# Editing a nanobody against a Psychrobacter phospholipid-binding protein

The target, a phospholipid-binding protein from Psychrobacter: MAKKVPEGQQCLNYNGKSPATPSMTVSNIPTGAESLVFVYNDVSNKRMQHGGHGIVEFALPEGATSAEVPRVFGHTYEVPVGIEMVAEYRNRKGEAGGAYKPPCSGGKNHLYTVDVQAWQGDSVLAETTVEMGRY

The starting nanobody, numbered sequentially along its chain: QVQLVESGGGLVQAGGSLRLSCAASGFPFKDYTMRWYRQAPGKEREWVAAILGGSGYTYYADSVKGRFTISRDNAKNTVYLQMNSLKPEDTAVYYCNVFVFDSGGTLRKYWGQGTQVTVSA

This is the structural model for those sequences.
């Protein structure tokens, strides 16, 4: 069955209710990973692929093989402790920016994904893509 | 080809100032977030400051807030770190950093070679 973005987790323009990144526990983190990078995408929109919805980095405790990653709220530059912005989301000229843009297609059934990368220094030790859902 | 080259380090007395530069090439500089890190002898590399592409929004580690200012000149493809009220604990090699998507859509991380900052008592 096709996963849908939960009601209220879409952008504020379409009546989102405190929308944020999905709750996520990342497991099977390779030994030696120092951080996780999350790349948020609308893969149905060329302009919003490759992190168009924001990119953040989460610092891992030394030796972590799993992590509970804090949610990042949409439409704000404020990020939780342990999170750093790698790229703000893409927006139209004059729109307010932020670390994460929630799904914002207006219900056109776009597919939203997050790429999760485990980094050590300059190397990606592992990568997976998780479907967030359609909206 | 992405390249980052830091400069402007040196020896300075406590309370003094230095301005670091990071010259960037090989990517659309104005659209990318530039970051400064530092690594003191015997310690892990730590984040210092960042300036976002596009908006130019800046943010800082608590240890440098109010003393350091990050800025960029998109016409010169250069990011700066103005360091004021320097303390001996600011002694470190300072690195600039960027994440860039390559032509195949893969996110890559790049570092410069670093520039040494030494703050004497």
């Amino acid at each position: 069955m096709a996963k849908k973005v939960p009601e209220g987790q879409q952008c504020l323009n379409y009546n989102g209710k405190s929308p944020a990144t999905p709750s996520m526990t990342v497991s099977n983190i390779p030994t030696g990973a120092e951080s996780l990078v999350f790349v948020y995408n609308d893969v149905s929109n060329k302009r919003m692929q490759h992190g168009g919805h924001g990119i953040v980095e989460f610092a891992l405790p030394e030796g972590a093989t799993s992590a509970e990653v804090p949610r990042v709220f949409g439409h704000t530059y404020e990020v939780p402790v342990g999170i750093e912005m790698v790229a703000e989301y893409r927006n139209r000229k004059g729109e307010a920016g932020g670390a994460y843009k929630p799904p914002c297609s207006g219900g056109k059934n776009h597919l939203y994904t997050v790429d999760v990368q485990a980094w050590q220094g300059d190397s990606v030790l592992a990568e997976t893509t998780v479907e967030m859902g359609r909206y | 080809q992405v390249q980052l080259v830091e400069s402007g380090g040196g020896l300075v007395q406590a309370g003094g100032s230095l301005r670091l530069s990071c010259a960037a090439s090989g990517f659309p500089f104005k659209d990318y977030t530039m970051r400064w890190y530092r690594q003191a002898p015997g310690k892990e590399r730590e984040w210092v400051a960042a300036i976002l592409g596009g908006s130019g929004y800046t943010y800082y580690a608590d240890s440098v807030k109010g003393r350091f200012t990050i800025s960029r000149d998109n016409a010169k493809n250069t990011v700066y770190l103005q360091m004021n009220s320097l303390k001996p604990e600011d002694t470190a090699v300072y690195y600039c950093n960027v994440f860039v998507f390559d032509s195949g859509g893969t996110l890559r991380k790049y570092w410069g070679q670093g520039t040494q900052v030494t703050v004497s008592a």

Every structure and every effect on binding described here is computed, not measured.

## p.Gly53Tyr and p.Tyr57Phe

Do these edits disrupt the binder's association with the target?

Prediction: Yes, association is disrupted, and the starting design remains the baseline. In the binder's CDR2, Gly53 grazes target Glu88, while Tyr57 packs against target Tyr77 and Met85. The mutant has no reliable pose, so the added bulk and the missing hydroxyl are both suspects.

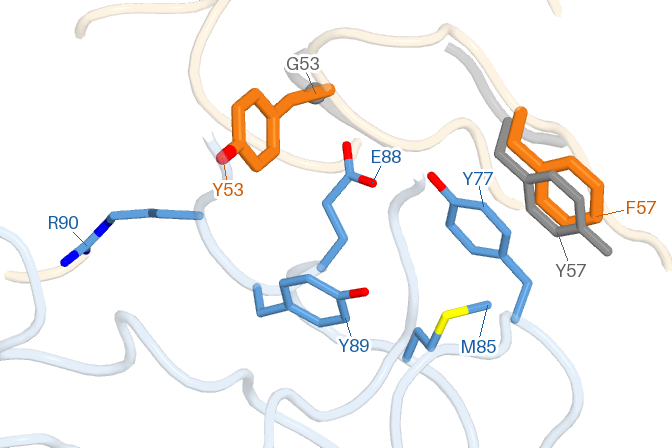
The p.Gly53Tyr and p.Tyr57Phe mutant is laid onto the earlier pose near target Tyr77, Met85 and Glu88, with old side chains gray, new ones orange and target residues blue. The close-ups each come from a single predicted structure, whose polar contacts are dashed; the text counts only contacts that most of the models share.

## p.Leu107Phe and p.Arg108Asn

Does this pair of edits weaken binding?

Prediction: Yes, greatly, so neither is kept. In CDR3, binder Leu107 rests on target Trp119, which binder Arg108 only brushes. A rigid ring may fit poorly in place of leucine, but the mutant's placement is uncertain and the lost charge could also matter.

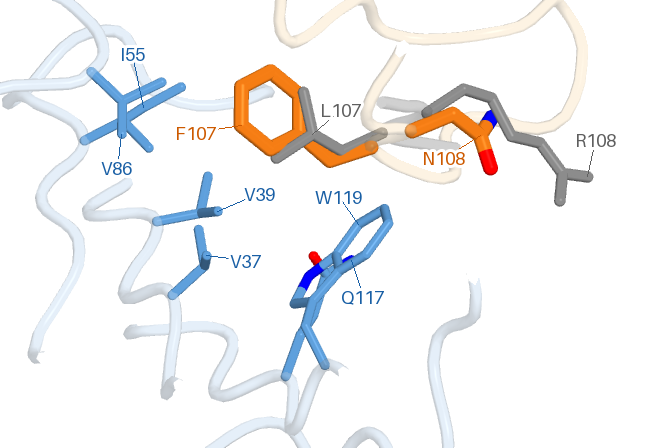
Edits p.Leu107Phe and p.Arg108Asn are shown with target Val37, Ile55 and Trp119.

## p.Tyr57Trp

I need a binder at least as good as the baseline. Does this mutant clear that bar?

Prediction: No, it falls short. Binder Trp57 keeps tyrosine's packing on target Tyr77 but loses target Met85. Binder Tyr59 also gains contact with Tyr77, evidently without compensating. The larger ring probably suits this patch less well.

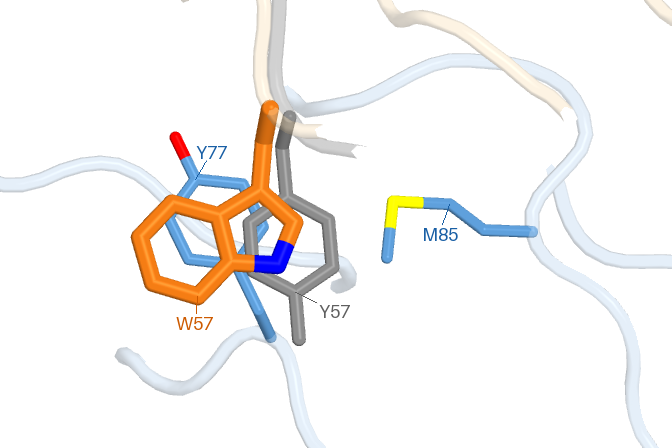
Edit p.Tyr57Trp is shown with target Tyr77 and Met85.

## p.Tyr59Trp

For binding, is this mutant an improvement or a regression from the baseline?

Prediction: A regression, so it is dropped. Binder Tyr59, in CDR2, packs on target Met85 and hydrogen-bonds to its backbone. Tryptophan gives up that bond and lies against both Met85 and target Glu84. Extra hydrophobic bulk beside an acidic group may be unwelcome.

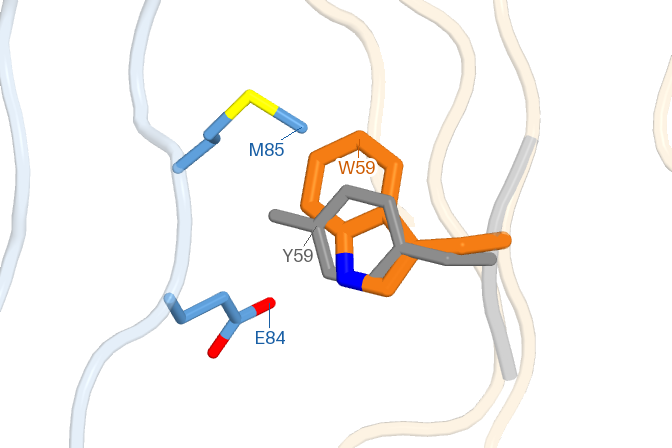
Edit p.Tyr59Trp is shown with target Glu84 and Met85.

## p.Ser55Tyr and p.Gly105Gln

Do these edits disrupt association with the target?

Prediction: Yes, and the baseline stands. Binder Ser55, in CDR2, hydrogen-bonds to target Glu88 through both backbone and side chain, while Gly105, in CDR3, skims target His50. Either enlargement could crowd its loop, but no dependable pose emerges to show it.

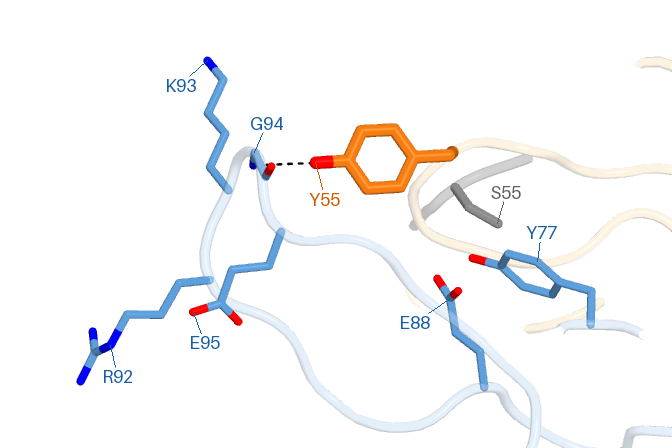
Edit p.Ser55Tyr is shown with target Tyr77, Glu88 and the stretch from Arg92 to Glu95.

## p.Leu52Tyr and p.Leu107His

Does this combination weaken binding?

Prediction: Yes, severely, and it is discarded. Binder Leu52, in CDR2, nestles against target Tyr77, Met85 and Glu88, and binder Leu107 meets target Trp119. Polar rings may suit these hydrophobic contacts poorly, though the pose is unresolved and neither edit can be singled out.

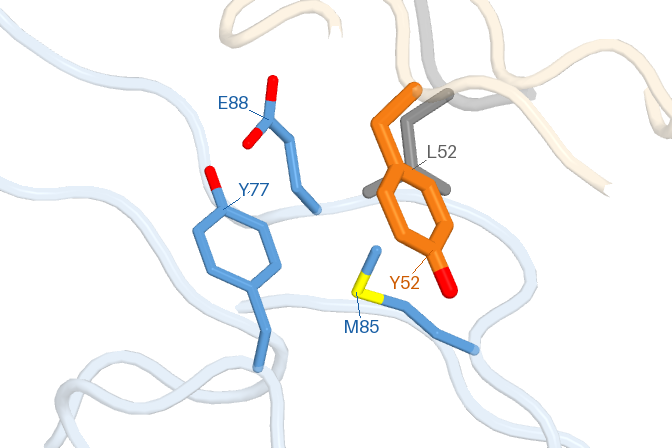
Edit p.Leu52Tyr is shown with target Tyr77, Met85 and Glu88.

## p.Arg35Tyr

Does this mutant at least match the baseline?

Prediction: No, it falls short. Binder Arg35, in CDR1, forms salt bridges with Glu57 and Glu84 on the target's strands. Neutral tyrosine cannot balance those charges, which plausibly explains why the mutant finds no convincing pose.

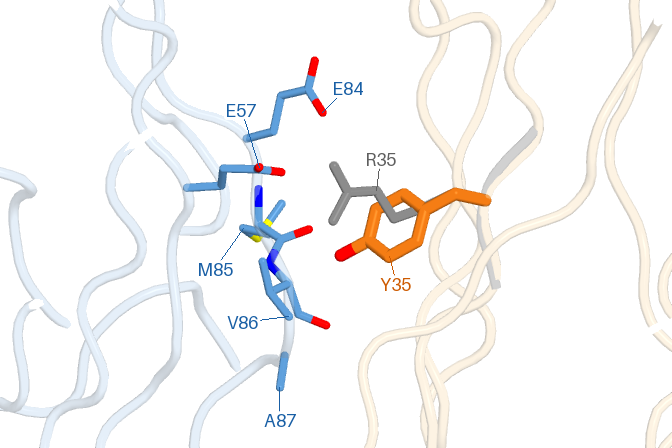
The p.Arg35Tyr mutant is laid onto the earlier pose beside target Glu57 and Glu84.

## p.Leu52Met

Is this edit an improvement or a regression for binding?

Prediction: An improvement, and the mutant becomes the baseline. Binder Met52 retains leucine's packing on target Met85 and Glu88 but lets go of target Tyr77. The backbone of binder Gly54 gains a hydrogen bond to Glu88, suggesting that the flexible, unbranched methionine lets CDR2 settle more favorably.

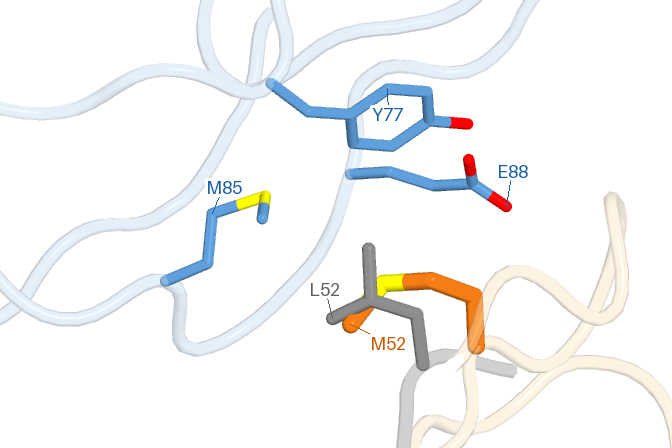
Edit p.Leu52Met is shown with target Tyr77, Met85 and Glu88.

## p.Gly53Tyr

Does this edit alone disrupt association with the target?

Prediction: Yes, badly, so glycine stays. Where binder Gly53 hardly reaches target Glu88, tyrosine hydrogen-bonds to target Arg90. However, binder Gly54 loses its backbone bond to Glu88. The loop may need glycine's small size or flexibility more than a new side-chain contact.

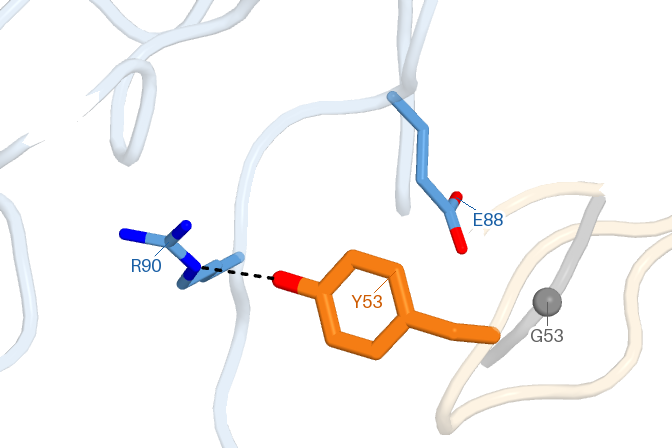
Edit p.Gly53Tyr is shown with target Glu88 and Arg90.

## p.Phe101His and p.Leu107Met

Do these edits weaken binding?

Prediction: Yes, sharply, and both are dropped. In CDR3, binder Phe101 covers target Val39, His50 and Ile55, whereas histidine keeps only His50. Binder Met107 turns leucine's glancing contacts into packing on target Ile55 and Trp119, but binder Phe99 loses Trp119. A polar ring beside this hydrophobic patch could be costly, as could the rearranged packing.

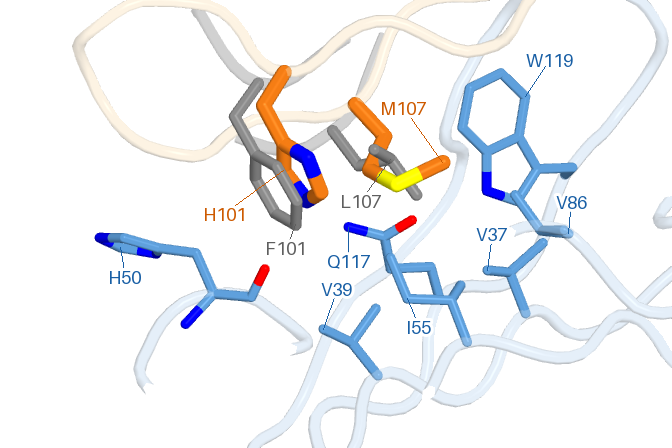
Edits p.Phe101His and p.Leu107Met are shown with target Val39, His50, Ile55 and Trp119.

## p.Gly54Lys and p.Tyr59Asp

I need binding no worse than the baseline's. Does this mutant clear that bar?

Prediction: Yes, and surpasses it, so both edits enter the baseline. Binder Lys54 keeps glycine's backbone bond to target Glu88 and adds hydrogen bonds to the side chain and backbone of target Asn91. Binder Asp59 abandons tyrosine's hold on target Met85, while binder Tyr57 regains packing there and Phe99 regains target Val37. Lysine's reach toward the polar loop is an appealing explanation, but neither edit is tested alone.

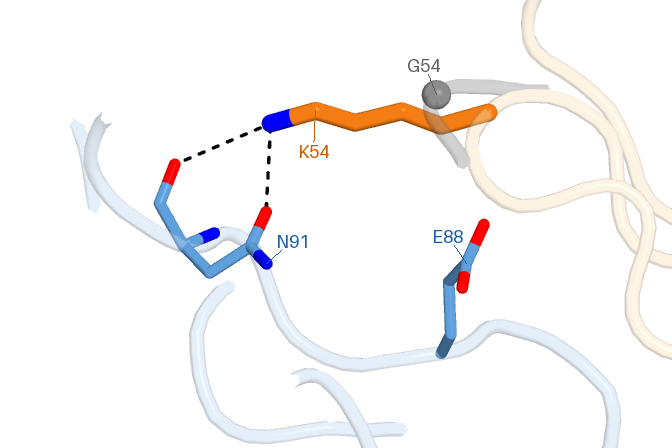
Edit p.Gly54Lys is shown with target Glu88 and Asn91.

## p.Phe99Gln

For binding, is this mutant an improvement or a regression?

Prediction: A large regression, so it is set aside. Binder Phe99 lies on Val37, Val86 and Trp119 of the target's strands, and glutamine retains only Val86. Binder Arg35 also loses its salt bridge to target Glu57, and binder Leu107 shifts from Trp119 to target Ile55. A polar amide seems a poor cover for this hydrophobic surface.

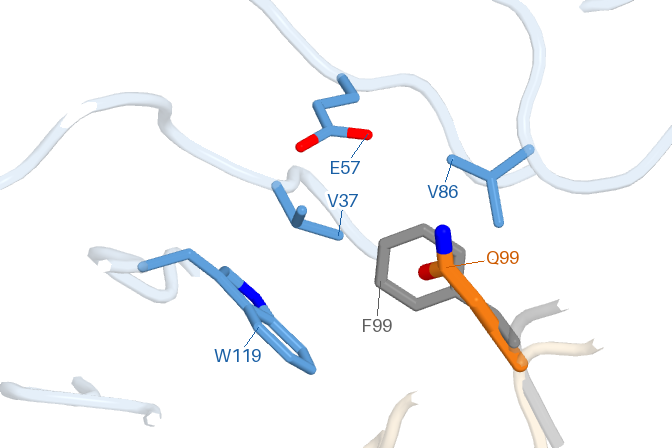
Edit p.Phe99Gln is shown with target Val37, Glu57, Val86 and Trp119.

## p.Thr33Ala

Does this edit disrupt association with the target?

Prediction: No, association is essentially unaffected, and the baseline keeps threonine. Binder Thr33, in CDR1, packs on target Val86 and hydrogen-bonds to its backbone, whereas alanine makes only faint contact. These interactions apparently contribute little overall.

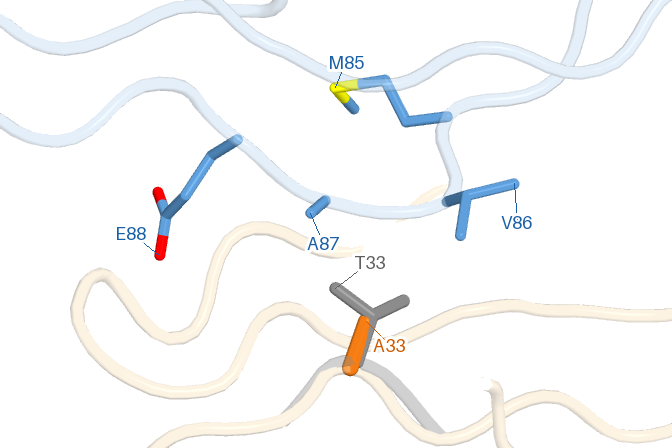
Edit p.Thr33Ala is shown with target Met85, Val86, Ala87 and Glu88.

## p.Phe99Asn

Does this edit weaken binding?

Prediction: Yes, greatly, so phenylalanine stays. The mutant cannot be placed with confidence. Asparagine is polar like glutamine and shorter still, so it probably cannot replace the binder ring's packing on target Val37, Val86 and Trp119.

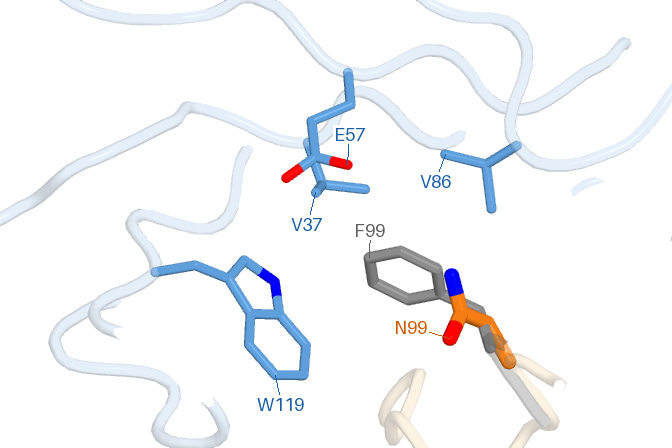
Edit p.Phe99Asn is shown with target Val37, Val86 and Trp119.

## p.Ser55Asn and p.Lys109Asp

Does this mutant bind at least as well as the baseline?

Prediction: No, it falls far short. Binder Ser55 hydrogen-bonds to target Tyr77 and Glu88. Binder Lys109, in CDR3, forms a salt bridge with target Glu57, lies along Trp119 and bonds to the Gly121 backbone. Aspartate would likely repel Glu57, but there is no trustworthy pose, and asparagine may share the blame.

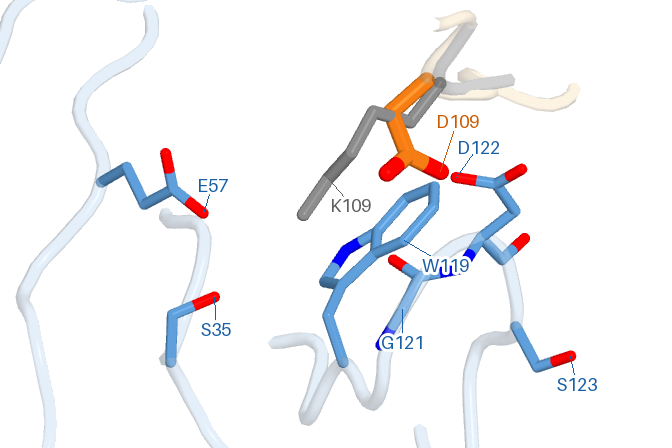
With p.Lys109Asp in view, the mutant is laid onto the earlier pose near target Glu57, Trp119 and Gly121.

## p.Phe101Leu

Is this edit an improvement or a regression for binding?

Prediction: An improvement, and it joins the baseline. Binder Leu101 keeps phenylalanine's contact with target His50 and gives up target Ile55, which binder Leu107 takes over as it leaves target Trp119. The backbone of binder Gly105 now hydrogen-bonds to His50, and framework Tyr37 bonds to target Glu57. A smaller side chain that is still hydrophobic may let CDR3 sit more snugly.

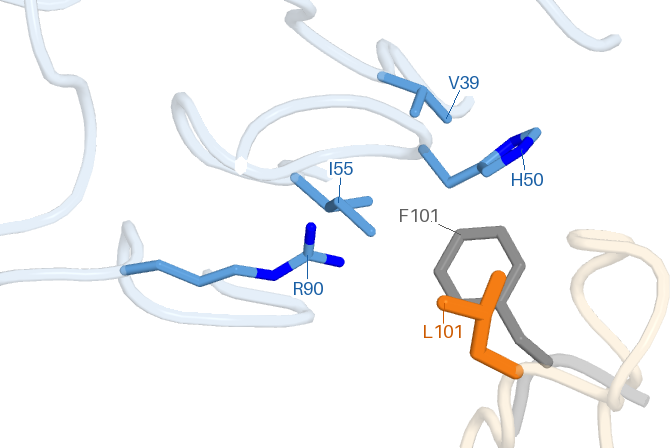
Edit p.Phe101Leu is shown with target Val39, His50 and Ile55.

## p.Thr33Val and p.Ser55Pro

Do these edits disrupt association with the target?

Prediction: Yes, severely, and neither is kept. Binder Val33 still packs on target Val86 but lacks threonine's hydrogen bond. Binder Pro55 stays against target Tyr77 but loses serine's bonds to it and to target Glu88, and binder Lys54 loses its bonds to Glu88 and Asn91. New contacts from binder Arg35 and Trp47 to target Glu84 do not compensate. Since alanine is tolerated at position 33, proline, which has neither a hydroxyl nor a backbone NH, is the likelier cause.

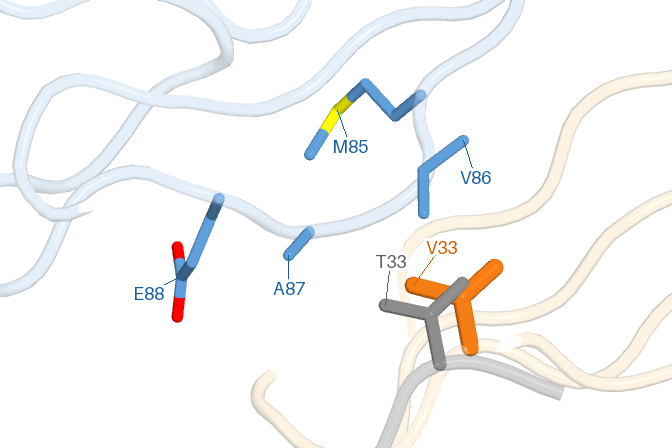
Edit p.Thr33Val is shown with target Met85, Val86, Ala87 and Glu88.

## p.Tyr57Ile and p.Phe99Met

Does this pair weaken binding?

Prediction: Yes, greatly, so the baseline stands. Binder Ile57 only grazes target Tyr77 and loses tyrosine's packing on target Met85. Binder Met99 still covers target Val37, Val86 and Trp119 but no longer meets Glu57, which also loses its bonds to binder Arg35 and Tyr37. CDR1 gains contacts with target Met85, Ala87 and Glu88, yet the loss of either ring could outweigh them.

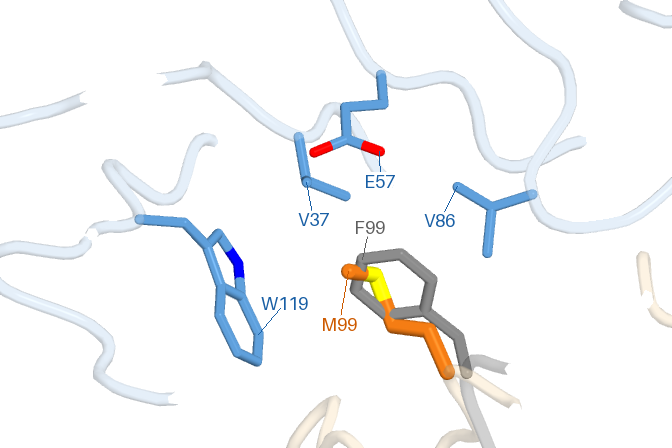
Edit p.Phe99Met is shown with target Val37, Glu57, Val86 and Trp119.

## What this target wants

The best design carries p.Leu52Met, p.Gly54Lys, p.Tyr59Asp and p.Phe101Leu. It has a confidently modelled interface and is predicted to bind far better than the starting nanobody.

Its sequence is: QVQLVESGGGLVQAGGSLRLSCAASGFPFKDYTMRWYRQAPGKEREWVAAIMGKSGYTDYADSVKGRFTISRDNAKNTVYLQMNSLKPEDTAVYYCNVFVLDSGGTLRKYWGQGTQVTVSA

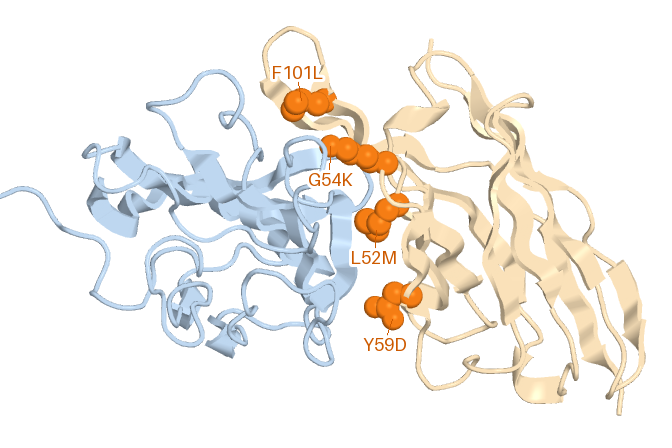
The final complex shows the target in pale blue, the binder in pale orange and the side chains that differ from the start as orange spheres.

In CDR3, the predictions favor hydrophobic cover: Phe99 over target Val37, Val86 and Trp119, the smaller Leu101 against target His50, and Leu107 against target Ile55. They also favor positive charge facing target Glu57, supplied by binder Arg35 and Lys109 and supported by a hydrogen bond from binder Tyr37.

In CDR2, they favor flexible Met52 against target Met85 and Glu88, glycine at 53, a small hydrogen-bonding serine at 55, and Tyr57 against target Tyr77 and Met85. Binder Lys54, reaching target Asn91, is favored together with Asp59. The contacts of binder Thr33 look dispensable.

The predictions argue against polar amides at binder position 99, removing the charge at 35, and larger rings at 53, 57 or 59. Proline at 55, aspartate at 109 and rings at 107 also look risky, though each is tried only alongside another edit.